# Fitting a helical minibinder to the FKBP-type domain of trigger factor

A site that mixes aromatic and aliphatic side chains with glycine-rich loops, amides and acids poses a problem of balance. A partner must cover nonpolar surface while compensating the polar groups from which it strips water. Here the site belonged to the PPIase FKBP-type domain of trigger factor from Alcanivorax borkumensis, and the partner was a three-helix minibinder of 91 residues.

Target sequence: GDRVNIDFKGLKDGEAFEGGTAEGQNLELGSGQMIPGFEDGIVGMKAGEEKDIDVTFPEDYQSEDLKGQAVVFHIKVNKVEGKALP

Starting binder: NSYSLRLSRRNAFAYHMMLNGIIYRIIKEYREKYGLSDEDVKIINRYFKEIQEEFMRMIKRAESEEEVDRLLDEFEEALDEFLERIVEFLQ

Every structure was predicted, and every verdict on binding was drawn from those predictions rather than from measurement. Each candidate was made from, and compared with, the best design so far, called the incumbent.

## Candidate 1: G21M, K49R, K60R

The binder's G21, in helix 1, only grazed target G32, Q33 and Y61, while its helix 2 lysines made no lasting contact. With methionine and two arginines in their places, predicted binding was weaker.

M21 reached target M34, I35, F38 and F57, and R60 paired with target E18, but binder N11 and Y15 lost their hydrogen bonds to target Q25. No single change could be blamed.

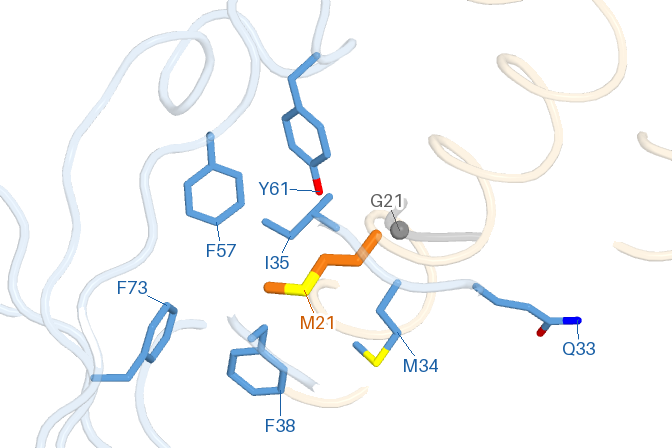
G21M near target M34, I35, F38 and F57, with the old residue gray, the new one orange and target residues blue. Dashes in these pictures mark polar contacts in a single prediction; the description keeps to bonds found in a majority of the models.

## Candidate 2: I22S, R25M, K49R

Binder I22 rested against target Q33, and R25 hydrogen-bonded to the backbone of target S31 and G32. Replacing both, alongside K49R, was predicted to diminish binding greatly. No reliable binding geometry emerged, so the loss of these loop contacts was only a possible cause.

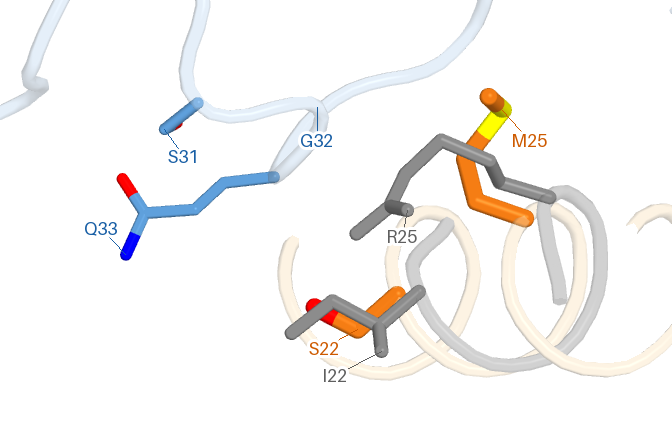
R25M and I22S beside target S31, G32 and Q33.

## Candidate 3: I22Y, R25Y, L72I

Tyrosines replaced the same two binder residues, and isoleucine replaced L72, which brushed target Q33 from helix 3. The candidate ranked far worse and could not be placed with confidence. The rings may have been poor substitutes at this polar loop.

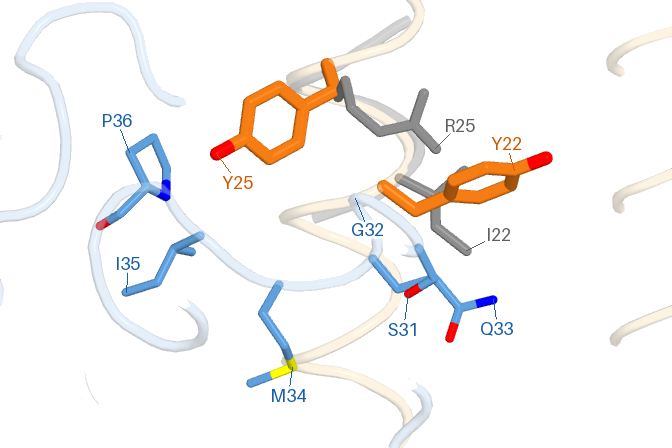
R25Y and I22Y beside the target loop from S31 to P36.

## Candidate 4: A14I, G21A, I22G

Binder A14, lightly touching target F8, G19, T21, A22 and Q25, was enlarged. G21 gained a methyl group, and I22 lost the side chain that met target Q33. Predicted affinity decreased sharply. The pose was uncertain, though a branched residue at position 14 plausibly crowded the target.

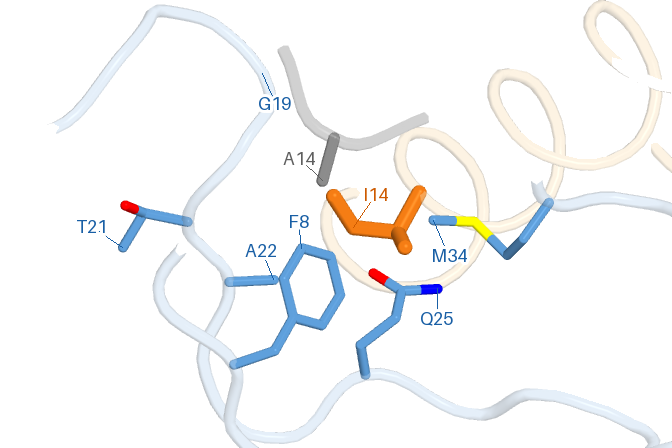
A14I laid onto the earlier pose, near target F8, G19, T21 and A22.

## Candidate 5: F13L, A14K, Y15W, R25Y

Binder F13 lay against target E18, and Y15 hydrogen-bonded to target Q25. When both changed along with A14 and R25, predicted binding was much weaker. No dependable complex was obtained, and bulk at position 14 was again one suspect among several.

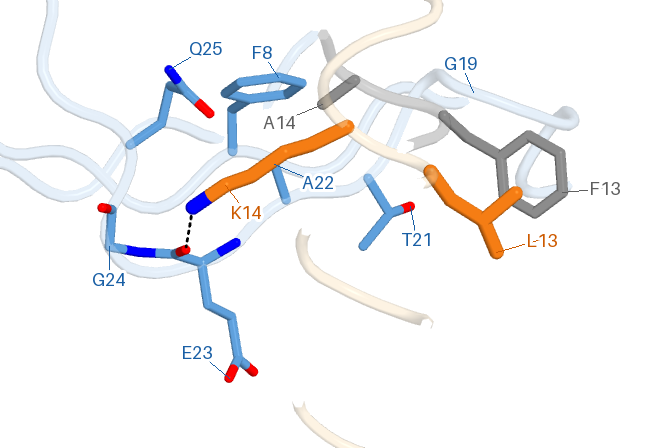
A14K and F13L near target F8, G19, T21 and Q25.

## Candidate 6: F13L, A14G, G21M, R25M

Binder F13, beside target E18, and its neighbor A14 became smaller. Methionines replaced G21 and R25, both near target G32. This candidate ranked better and became the incumbent.

The binder shifted, giving up hydrogen bonds to target Q25. M21 settled among target M34, I35, F38 and F57, with a backbone hydrogen bond to Y61, while M25 met target Q33, M34 and I35. Since G21M and R25M had each appeared in a losing candidate, the combination probably mattered. Glycine at 14 may have let the helix sit where the methionines fitted well.

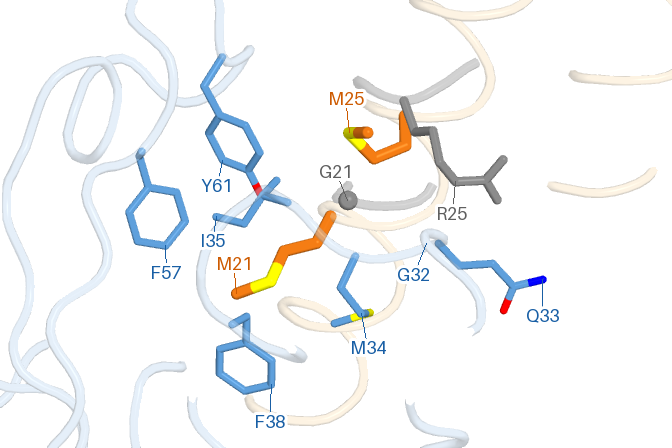
G21M and R25M with target Q33, M34, I35, F38 and F57.

## Candidate 7: R10E, M21F, R31K, V68I

Binder R10, against target T21, reversed its charge, and M21, in the hydrophobic pocket, became aromatic. R31K and V68I lay away from the contacts. Predicted affinity decreased.

E10 still met target T21, but F21 lacked methionine's contact with target F38 and its backbone bond to Y61. A rigid ring perhaps followed the pocket less well than a flexible chain.

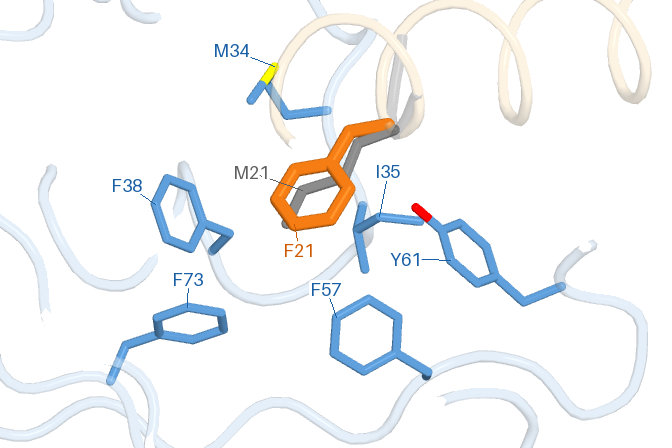
M21F among target M34, I35, F38, F57 and Y61.

## Candidate 8: M21Q, I27T, R31K, K60R

Glutamine replaced the binder's pocket methionine, and arginine replaced K60, which now formed a salt bridge with target E18. I27T and R31K altered residues without stable partners. The set was predicted to diminish binding severely.

In a shifted pose, Q21 met target Q33, M34 and I35 but no longer the aromatic residues. The salt bridge disappeared, as did binder N11's bond to the target E23 backbone, suggesting a cost spread across the interface.

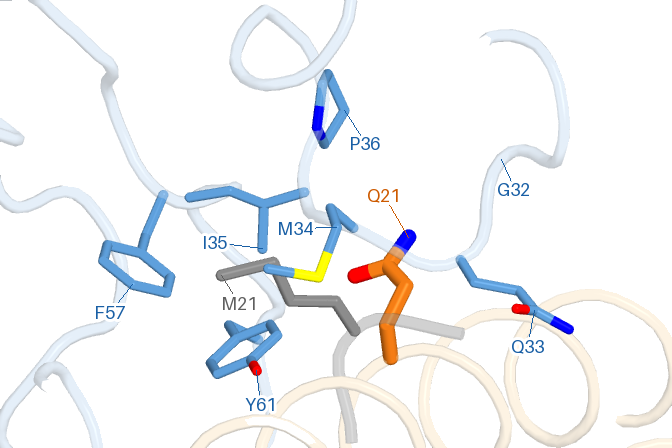
M21Q near target Q33, M34, I35 and F57.

## Candidate 9: R10Y, Y15N, M21E, K60L

These changes put an acid at the binder's pocket position and replaced R10, Y15 and K60, which lay by target T21, Q25 and E18 respectively. The candidate ranked far worse, with no trustworthy pose. Burying a carboxylate while removing a salt bridge would probably have been costly.

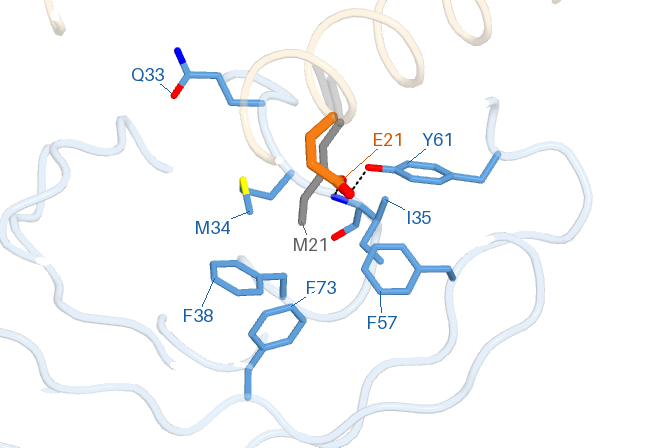
M21E with target M34, I35, F38 and F57.

## Candidate 10: I22S, K49R, M56A

Binder I22 leaned on target Q33 and M34, K49 skimmed target E64, and M56 touched target E18. Changing them to serine, arginine and alanine was predicted to boost binding, and all three changes passed into the new incumbent.

S22 formed a backbone-to-backbone hydrogen bond with target Q33, and M21 traded its bond to target Y61 for packing. R49 and A56 made little or no contact. A smaller residue at 22 may have let the loop approach, although I22S had not rescued candidate 2 and was never tested alone.

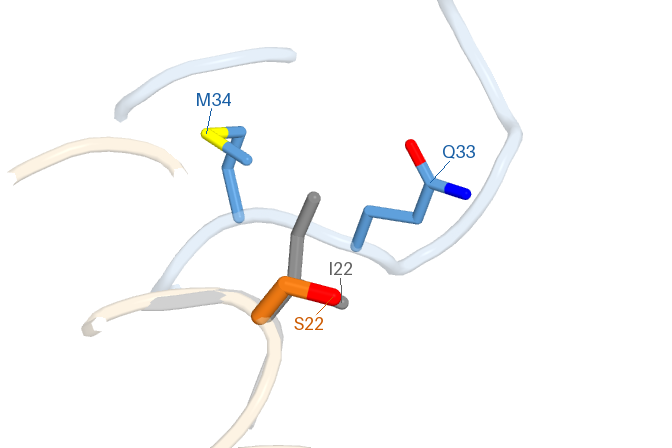
I22S beside target Q33 and M34.

## Candidate 11: L7A, N11T, L13P

Early in helix 1, binder N11 hydrogen-bonded to the target E23 backbone, while L7 and L13 made only glancing contacts. With all three replaced, predicted binding was far weaker.

T11 found no partner, and binder R10 lost both its packing against target T21 and its salt bridge to E23. Proline touched target G19 but may also have distorted the helix.

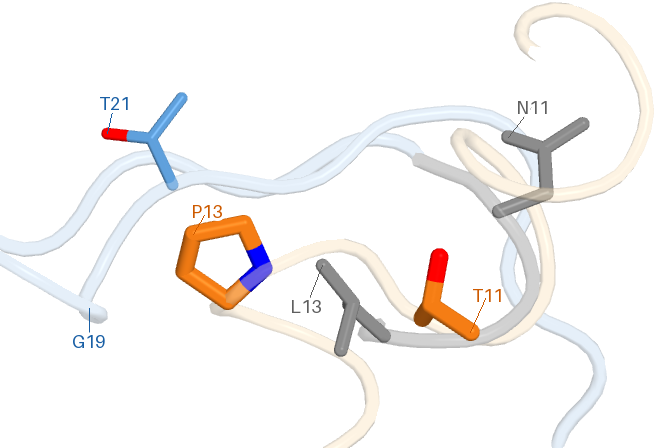
N11T and L13P near target G19 and T21, with the old binder laid onto the new pose.

## Candidate 12: L7I, R10Q, N11I, Q52L

Binder R10 and N11, both holding target E23, changed together with the peripheral L7 and Q52. Predicted affinity decreased steeply.

Q10 made no lasting contact, and a backbone bond from I11 to target Q25 apparently did not compensate. The result again pointed to the polar attachment around target E23.

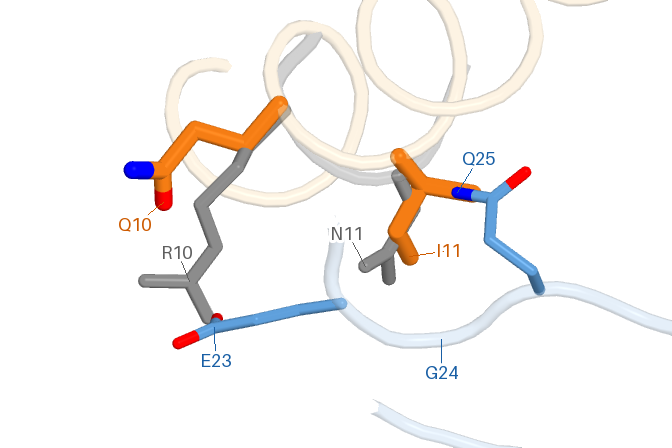
N11I and R10Q near target E23, G24 and Q25, with the old binder laid onto the new pose.

## Candidate 13: R10H, N20L, Y24A, K60E

Binder Y24 lay across target I35, P58, Y61 and Q62 and hydrogen-bonded to D60. It was cut to alanine, the salt-bridging R10 and K60 were replaced, and N20, near target Y61, became leucine. The candidate ranked far worse.

A24 retained only target Y61, and E60 faced the like charge of target E18. L20 gained contact with target Q62, probably too little to offset losing the ring and the salt bridges.

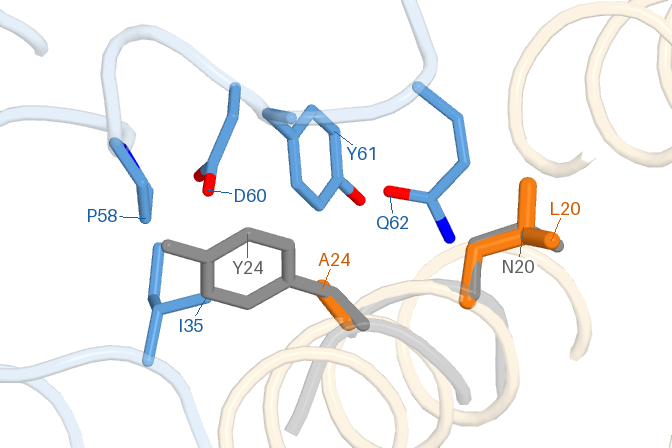
Y24A and N20L with target P58, D60, Y61 and Q62.

## Candidate 14: M21Q, I27T, K60R

Binder M21 occupied the pocket, I27 grazed target Q62, and K60 paired with target E18. With glutamine, threonine and arginine there, predicted binding was essentially unchanged, and the incumbent stayed.

Q21 met target M34, I35, F57 and Y61 and hydrogen-bonded to the I35 backbone, while R60 kept the salt bridge. Satisfying the amide may have paid for its burial. The contrast with candidate 8 could reflect the different incumbent or the absence of R31K.

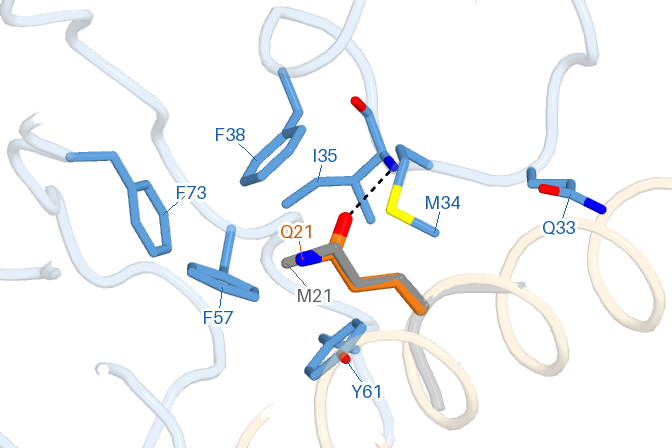
M21Q among target M34, I35, F57 and Y61.

## Candidate 15: N11Q, G14K, N45E, R49K

Binder N11 held the target E23 backbone, G14 lay close to target F8 and G19, and N45 hydrogen-bonded from helix 2 to target Q62, which R49 brushed. Changing all four was predicted to diminish binding greatly.

Q11 and E45 lost those bonds, K14 found no partner, and binder R10 released target E23. The asparagines' reach and the small size of position 14 may both have mattered.

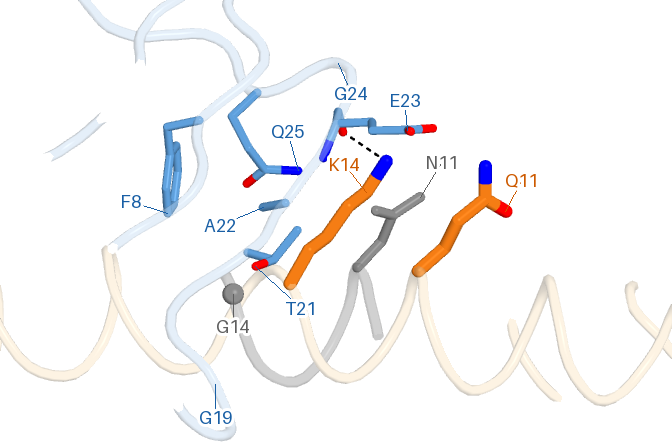
G14K and N11Q near target F8, G19, T21 and E23.

## Candidate 16: R10F, S22K, Y24Q

These changes replaced the binder residues that engaged target E23, Q33 and D60 respectively. Predicted binding was much weaker, and no credible arrangement emerged. Disturbing attachments all along helix 1 was a likely cause.

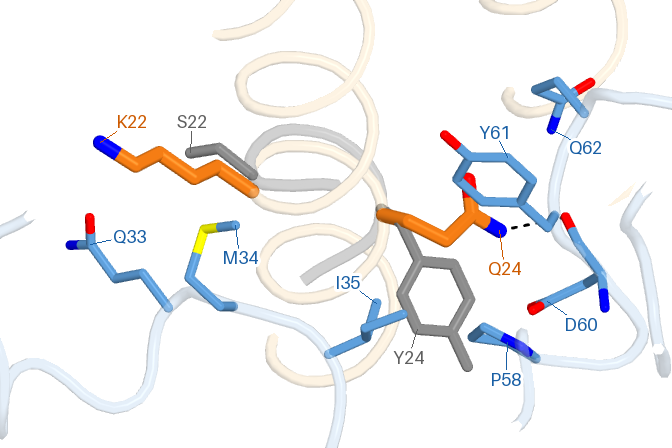
Y24Q and S22K near target Q33, P58, D60 and Y61.

## Candidate 17: I27T, K60R, E66A, F82W

Binder I27, near target Q62, and K60, paired with target E18, changed along with two helix 3 residues outside the interface. The candidate ranked worse.

R60 preserved the salt bridge, but Y24 lost packing against target I35 and Q62. Because candidate 14 had tolerated I27T and K60R, an indirect effect from helix 3 was possible, though the contacts did not establish it.

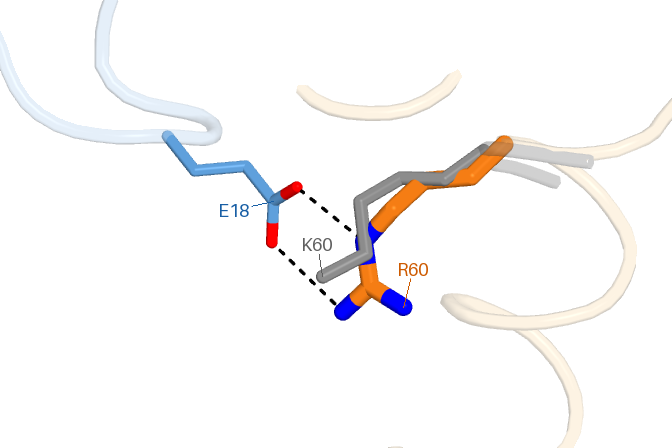
K60R beside target E18.

## Candidate 18: N20Q, I27V, N45P, F48W

Binder N45 and F48 held target Q62 from helix 2, while N20 and I27 lightly touched the same loop. After their replacement, predicted affinity decreased sharply.

Neither P45 nor W48 kept contact, although Q20 made a backbone bond to target Q62. Proline lacks a hydrogen-bond donor and may also have disrupted helix 2.

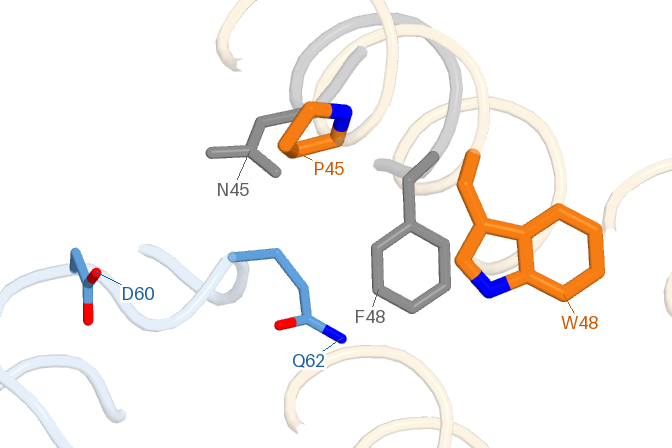
N45P and F48W near target D60 and Q62.

## Candidate 19: L13Y, M21Q, Q52H

Glutamine again replaced the binder's pocket methionine, with changes at L13, which skimmed target E18 and G19, and Q52, which skimmed target Q62 and S63. The candidate ranked far worse.

Y13 lay against target E18. Q21 bonded to the target I35 backbone but, unlike in candidate 14, did not pack against F57 or Y61. Glutamine thus seemed tolerable only when aromatic packing survived, though the other changes may have contributed.

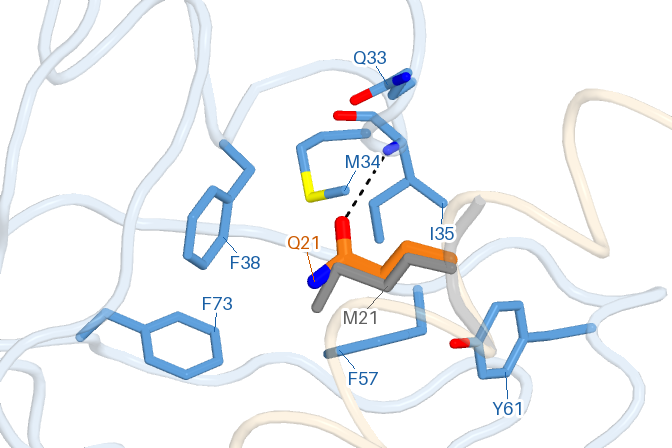
M21Q with target M34, I35, F57 and Y61.

## The resulting design

Candidate 10 was the best overall and ranked far better than the start, with a confidently predicted interface. It carried F13L, A14G, G21M, I22S, R25M, K49R and M56A.

Final binder: NSYSLRLSRRNALGYHMMLNMSIYMIIKEYREKYGLSDEDVKIINRYFREIQEEFARMIKRAESEEEVDRLLDEFEEALDEFLERIVEFLQ

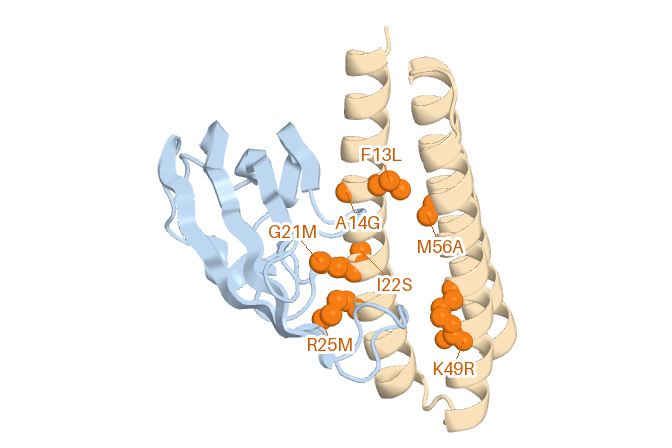
The final complex, with the target pale blue, the binder pale orange and side chains that differ from the start as orange spheres.

## What the target asked of a binder

The predictions favored a flexible, nonpolar center on helix 1. Binder M17 covered target F8, F17 and F73, M18 met target F8, L27 and M34, and M21 filled the pocket of target M34, I35, F38, F57 and Y61, with binder M25 alongside. Small residues at binder positions 14 and 22 accompanied the gains, although no change was tested alone.

Around that center, they favored matched polar partners: binder R10 and N11 for target E23, a tyrosine at 24 for target D60 and its loop, binder N45 and F48 for target Q62, and a positive residue at 60 for target E18.

They disfavored candidates with bulk at binder position 14, an acid or phenylalanine at 21, prolines in the contacting helices, or loss of Y24 or the attachment to target E23. Glutamine at 21 at best matched methionine in predicted binding.